Binder design against the head completion nuclease

The binder covered a surface of the head completion nuclease made up of a largely hydrophobic helix face, a loop rich in lysine and arginine, and the edge of another loop. All structures here were computed, so every binding outcome is a prediction rather than a measurement.

Target sequence: MYQGKFKLKNPSKYKGDYNNVIYRSSWELSVMMWCDNNSFITEWSSEELVIPYLCPTDNSFHRYFVDFTIRFSNGKSYWIELKPEKYTIPPNKPKRANKRFITETLQYVKNQAKWKAAEEYAKKHNSTFSVWTENTLSKLGIKILGK

Starting minibinder, 94 residues: QEEEEEEEKKEELKRLIKILFKILIYLVKILFKGEEDEEEIERRIEYIEKEFEKVEERFEKANVGGIEEVEDYAFDVFDKEWDELMEAAERRRR

Predicted starting complex, target first:
Amino acid sequence: MYQGKFKLKNPSKYKGDYNNVIYRSSWELSVMMWCDNNSFITEWSSEELVIPYLCPTDNSFHRYFVDFTIRFSNGKSYWIELKPEKYTIPPNKPKRANKRFITETLQYVKNQAKWKAAEEYAKKHNSTFSVWTENTLSKLGIKILGK
Amino acid sequence: QEEEEEEEKKEELKRLIKILFKILIYLVKILFKGEEDEEEIERRIEYIEKEFEKVEERFEKANVGGIEEVEDYAFDVFDKEWDELMEAAERRRR
Repeated sequence: MYQGKFKLKNPSKYKGDYNNVIYRSSWELSVMMWCDNNSFITEWSSEELVIPYLCPTDNSFHRYFVDFTIRFSNGKSYWIELKPEKYTIPPNKPKRANKRFITETLQYVKNQAKWKAAEEYAKKHNSTFSVWTENTLSKLGIKILGK
Repeated sequence: QEEEEEEEKKEELKRLIKILFKILIYLVKILFKGEEDEEEIERRIEYIEKEFEKVEERFEKANVGGIEEVEDYAFDVFDKEWDELMEAAERRRR
């Protein structure tokens, strides 16, 4: 698993423990670099915001650690989940449902529940929850580091 | 020994099918939440629950030779409901 500690150049912008910022993918590293270096971003965090959601598979509350929170200089605030586009839509059903399809679909269901809860909570906190895909990163000009 | 292996396969199949029908119910709740047709959502969930009960009854009554037919029935129901859910979700966006 690709993972490392991110060293901030601008710790005053980071909301949280800036000595313990962990990226777990090249996507996360790329977004962290973008946030740290972008002068229009006044505050950001990684996995510092926790949202309770009702997990549909066991009907109990679980904790969702939001990938990023970002506040821009115009005052707008975003709560971000990074996810490849493939995982934002229902998986393709094979000719006969199998264990891989079940696993993929259960993950899709859990993600949808997390994201719906995040949307509701974001509205109450004057923020916008958004799922950023590879298309989103491209439109924002965020280059994936390390290839 | 063979009988124990066949019974284990039957129980594993029952667990897989139970998960598939739970997935259909989760999808109904997630895909149509906030679409303002609460009675339609509940009716679809009740239909799926009734179909699963029929599958469970067939498993209880099936001998070893009948398990494949119960499996085929269960997957046919799942496939039909999955396709209808995907089509209905697409239609509501239009």

The binder's first helix laid L16, L20, I23, Y26, L27 and I30 along the target helix. From its third helix, F78 and W82 met target F101, while E71, D72 and D79 paired with target R96 or K93. Each variant was built on and compared with the best design so far, called the working design.

According to the prediction, L to S at position 20, K to Q at 33 and F to M at 78 made the binder worse at holding the target. S20 lost target A97, Q33 lost the salt bridge to target E120, and M78 left target K93 and F101. The pose also shifted, and any of these losses could have contributed.

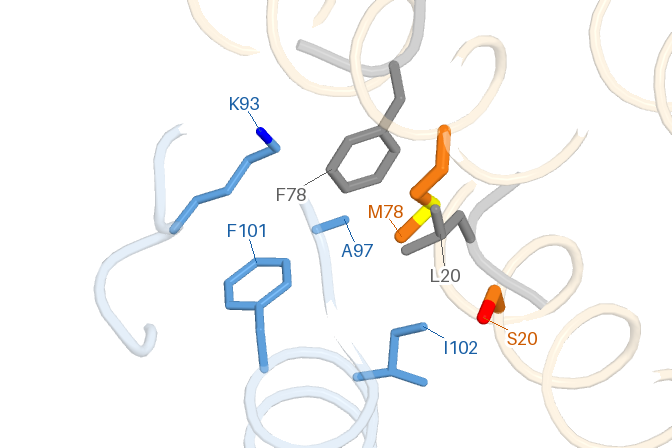
L to S at 20 and F to M at 78, old side chains gray and new ones orange, with target K93, A97, F101 and I102 in blue. Each close-up shows one of several predicted models, with close polar atoms joined by dashes; some don't hold up in repeat predictions, and the text doesn't count them.

With E to Y at position 12, I to V at 23 and D to E at 79, predicted binding went down. Y12 had no steady partner, and the shorter V23 no longer reached target I102. E79 kept its charge but switched from target K93 to R96 and A97. Binder L27 also lost target Y108 and V109.

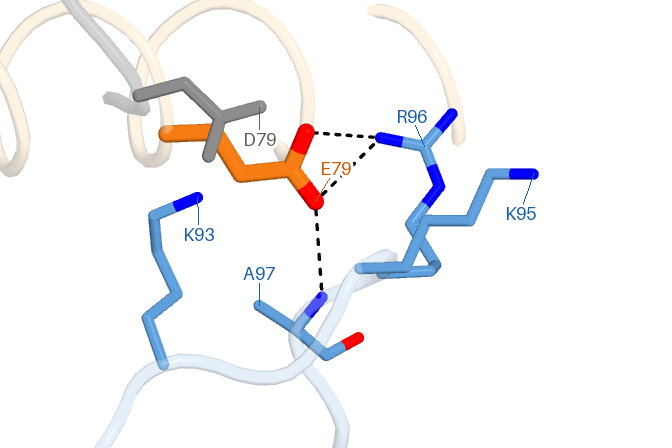
D to E at 79, with target K93, R96 and A97.

Against the target, the variant with L to D at position 31 and F to L at 78 performed worse in the model. D31 gave up a light touch on target Y108, while L78 lost target F101 and only grazed K93. Leucine is hydrophobic, but it probably could not cover what the ring had.

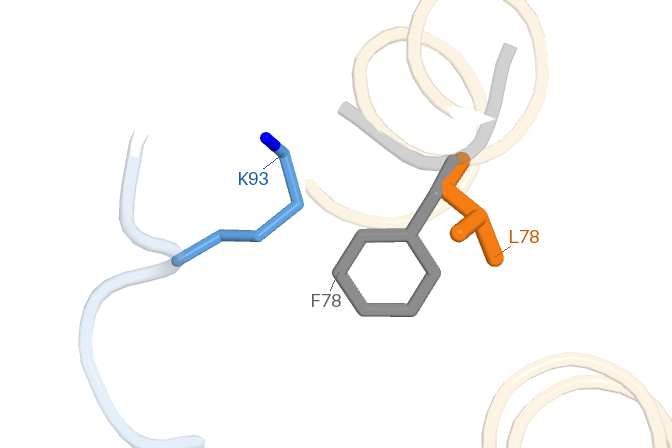
F to L at 78 near target K93, with the old binder laid onto the new pose.

For E to Q at position 12, I to V at 23 and F to V at 75, the model expected binding to hold about level, and the starting design stayed. V23 again lost target I102, and V75 kept target R96 but not A97. A new salt bridge from binder D76 to target R96 may have offset the smaller side chains.

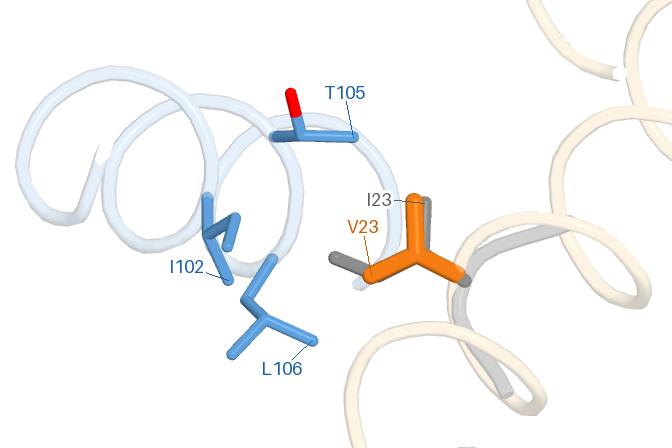
I to V at 23, with target I102, T105 and L106.

As a variant of the working design, I to Q at position 30, F to E at 75 and D to E at 79 gave a far weaker predicted binder. Q30 lost target Q112 and only brushed K116. E75 traded packing against target R96 and A97 for a salt bridge to K93 and a backbone hydrogen bond, while E79 lost its own salt bridge. The new polar contacts apparently did not repay those losses.

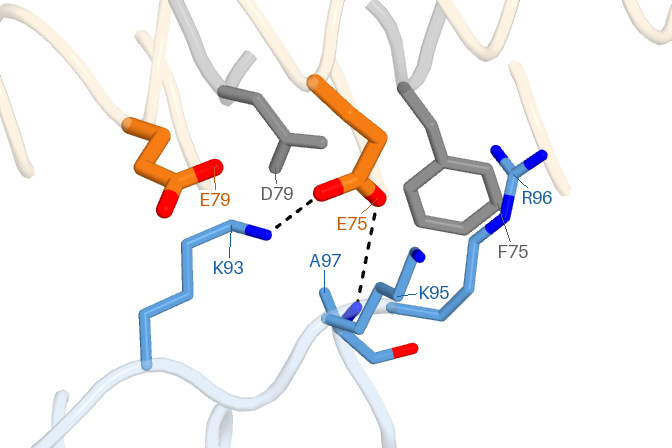
F to E at 75 and D to E at 79, with target K93, R96 and A97.

It seemed that K to R at position 18 and F to G at 21 favored predicted binding, and both entered the working design. Neither position held a steady target contact before or after, so direct contacts do not explain the gain. Elsewhere, binder D76 paired with target R96 and binder F78 reached target I102, suggesting an indirect effect.

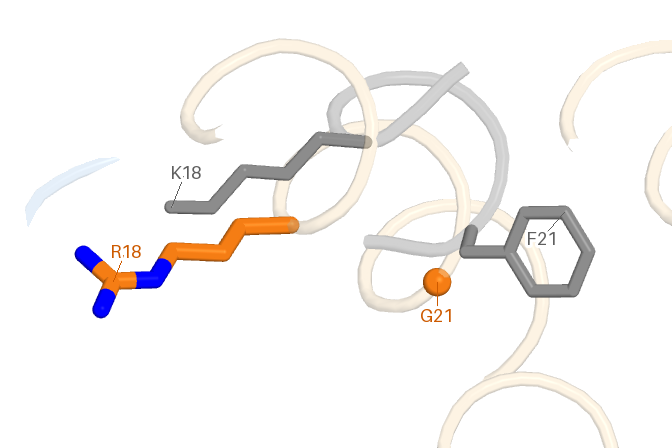
K to R at 18 and F to G at 21, with no target residue close enough to draw.

By the prediction, F to L at position 78 and D to A at 79 left the binder far worse at holding the target. F78 had touched target A97, F101 and I102, whereas leucine kept only F101. D79 had formed salt bridges with target K93 and R96 and a hydrogen bond to the A97 backbone, none of which a methyl side chain can make. The pose shifted too.

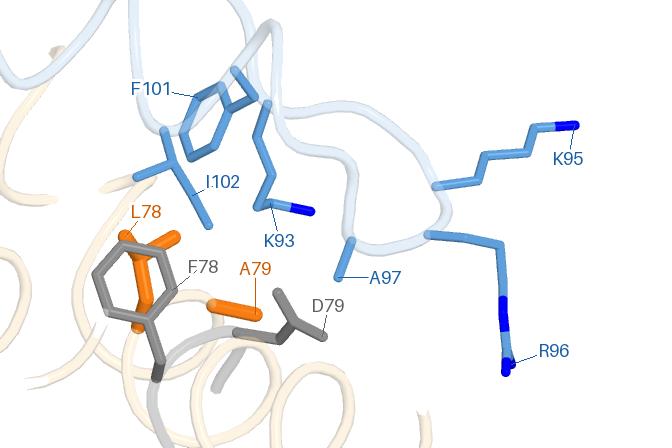
F to L at 78 and D to A at 79, with target K93, R96, A97, F101 and I102.

With K to I at position 22, Y to E at 26 and E to S at 39, computed binding went up, and all three were carried forward. I22 still grazed target P56 and T57, E26 kept the tyrosine's contacts with target P56 and V109, and S39 had no target partner. Binder R18 gained a hydrogen bond to the target T57 backbone, which may have helped.

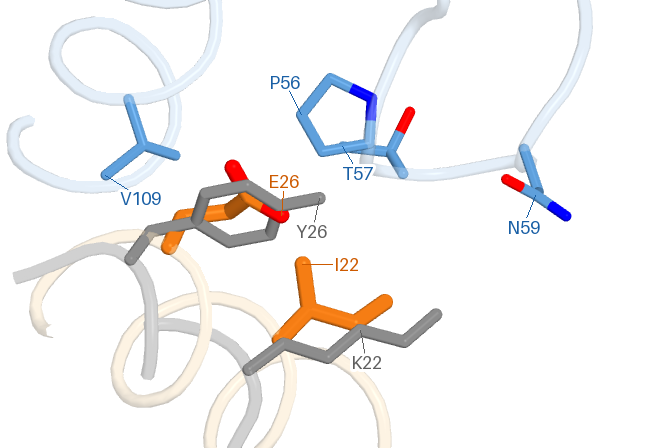
Y to E at 26 and K to I at 22, with target P56, T57 and V109.

The variant with I to Y at position 23, E to W at 71 and D to W at 79 performed far worse in the model, and in a different pose. Y23 lost target I102, T105 and L106. Both tryptophans lay against the target's basic loop, but the salt bridges of the acids they replaced were gone. Bulk seemed a poor substitute for charge.

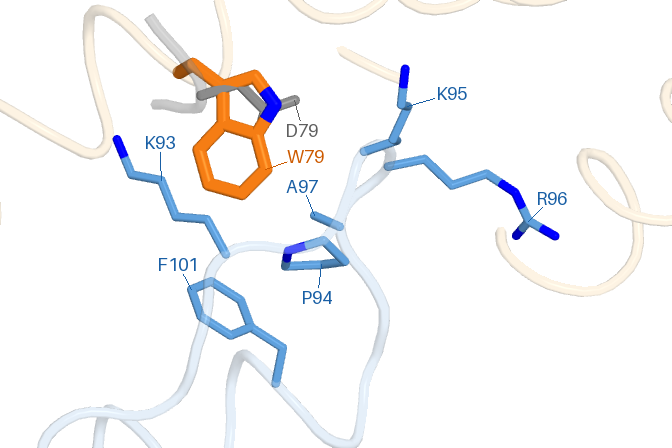
D to W at 79, with target K93, P94, R96, A97 and F101.

For E to Q at position 26, F to L at 78 and D to P at 79, the model expected binding to fall steeply. No reliable pose emerged, so the new contacts are unknown. Proline removed the acid that had paired with target K93 and R96 and, lacking a backbone NH, may also have disrupted the binder's third helix.

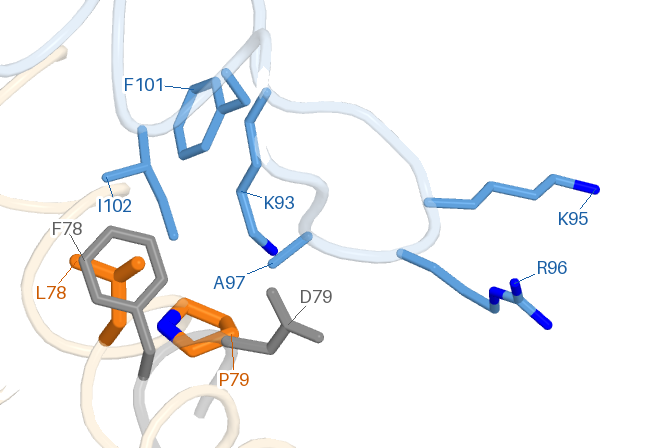
D to P at 79 and F to L at 78, with target K93, R96 and F101.

As a variant, I to L at position 19, D to Q at 72 and D to Y at 79 was predicted to bind far more weakly. L19 kept target L106, but Q72 let go of target R96. Y79 rested on the basic loop without aspartate's salt bridges, and binder D76 lost its bridge as well, again pointing to charge pairing.

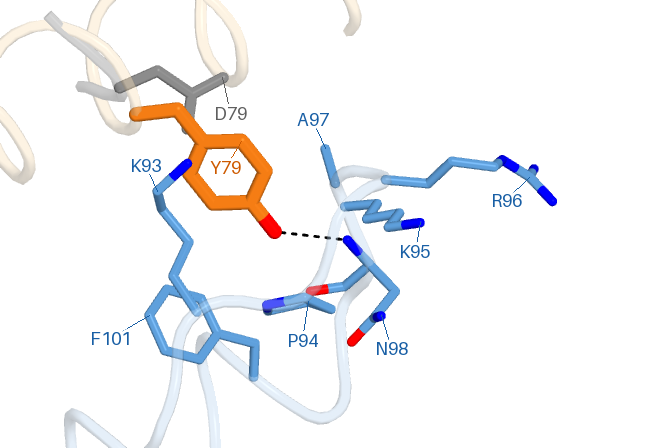
D to Y at 79, with target K93, R96, A97 and F101.

Placed in the working design, E to R at position 12, I to V at 30 and K to L at 33 seemed inconsequential for predicted binding and were not kept. R12 lost a salt bridge to target K99, V30 kept target Y108 and Q112 but not V109, and L33 settled against target K116. The gain and losses may have cancelled.

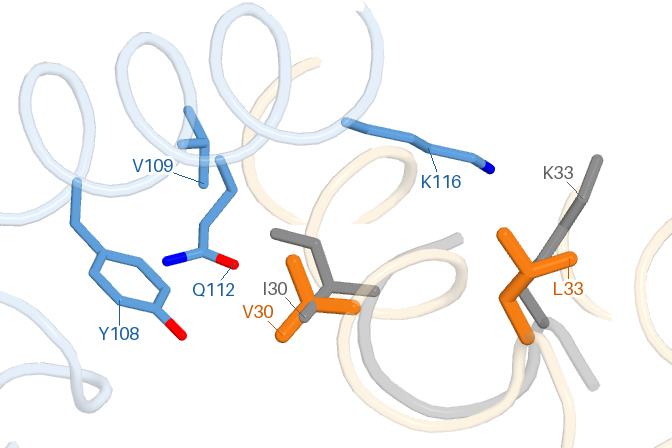
I to V at 30 and K to L at 33, with target Y108, V109, Q112 and K116.

According to the prediction, I to K at position 19, E to A at 71 and F to Y at 78 weakened the binder's hold. K19 still touched target L106, though it put a charge beside a hydrophobic residue. A71 lost the salt bridge to target K99, and Y78 kept target A97 and F101 but not I102. The added hydroxyl alone cannot be blamed.

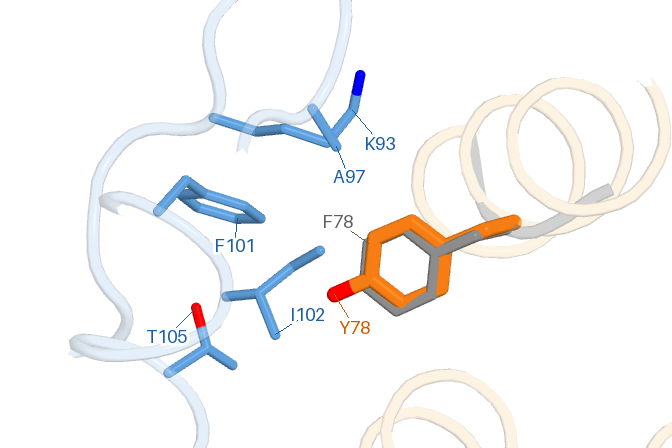
F to Y at 78, with target A97, F101 and I102.

With R to K at position 18, I to L at 23 and E to M at 26, modelled binding went down. L23 added target V109 and M26 kept target P56 and V109, but K18 lost the hydrogen bond to target T57. That bond, or the acid at 26, may have mattered more than the extra packing.

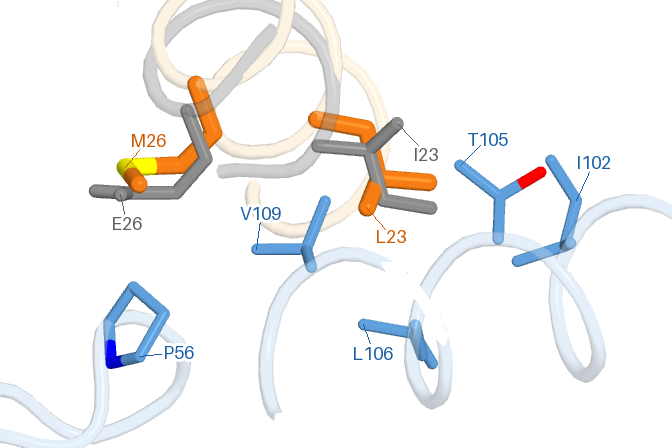
I to L at 23 and E to M at 26, with target P56, I102, L106 and V109.

Against the target, the variant with L to M at position 31, V to L at 55 and W to Y at 82 performed better in the model and became the working design. M31 brushed target P90 and Y108, L55 made no steady target contact, and Y82 kept target K93 and F101 while releasing T105. Binder L27 regained target Y108 and V109, so the first helix may have seated better.

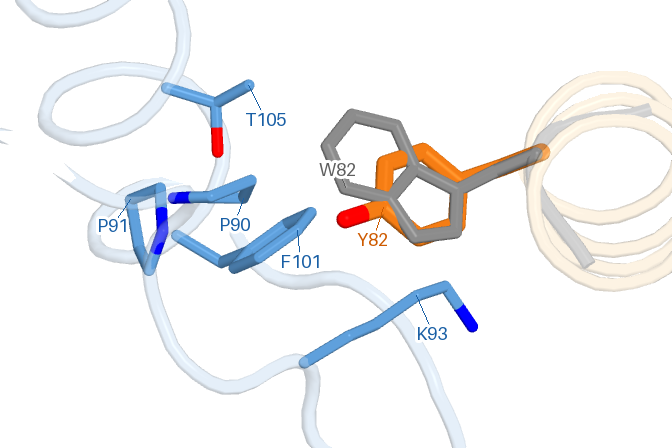
W to Y at 82, with target P90, K93, F101 and T105.

For I to K at position 22 and F to V at 78, the model expected binding to fall. K22 exchanged target P56 for T57, gaining a backbone hydrogen bond, but V78 only skimmed target A97, F101 and I102. Valine was probably too short for that patch. Binder I19 and I23 also lost target L106 and I102, respectively.

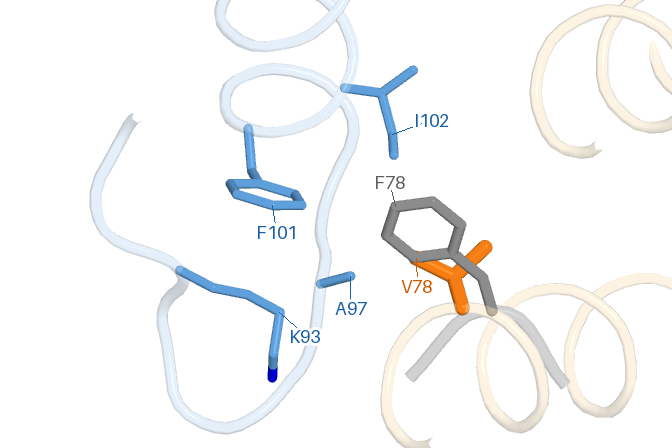
F to V at 78, with target A97, F101 and I102.

The best design overall carried R18, G21, I22, E26, M31, S39, L55 and Y82. It was predicted to bind far better than the start, with a confidently modelled interface.

Final sequence: QEEEEEEEKKEELKRLIRILGIILIELVKIMFKGEEDESEIERRIEYIEKEFEKLEERFEKANVGGIEEVEDYAFDVFDKEYDELMEAAERRRR

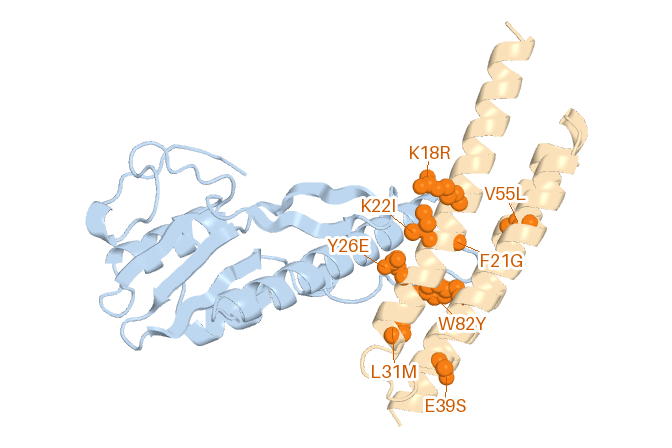
The final complex, target pale blue and binder pale orange, with side chains that differ from the start as orange spheres.

The predictions favor a binder that offers hydrophobic side chains to the target helix and acids to the basic loop. On the binder's first helix, aliphatic I19, L20, I23, L27 and I30 covered the target from I102 to Q112, while I22 and E26 met target P56. On the third helix, aromatic F75, F78 and Y82 gathered around target A97 and F101. Binder D76, D79 and D83 supplied the salt bridges to target K93 and R96, and the backbone of binder D72 hydrogen bonded to R96.

The predictions most consistently favor keeping phenylalanine at 78 and aspartate at 79. Every variant that replaced either fared worse, even with tyrosine at 78 or glutamate at 79, although other replacements always came along. Valine at 23, 30 or 75 appeared tolerable in some combinations. The changes to avoid appear to be shrinking position 78, putting bulk or proline in place of the acids facing the loop, and bringing polar or oversized side chains onto the first helix's hydrophobic face.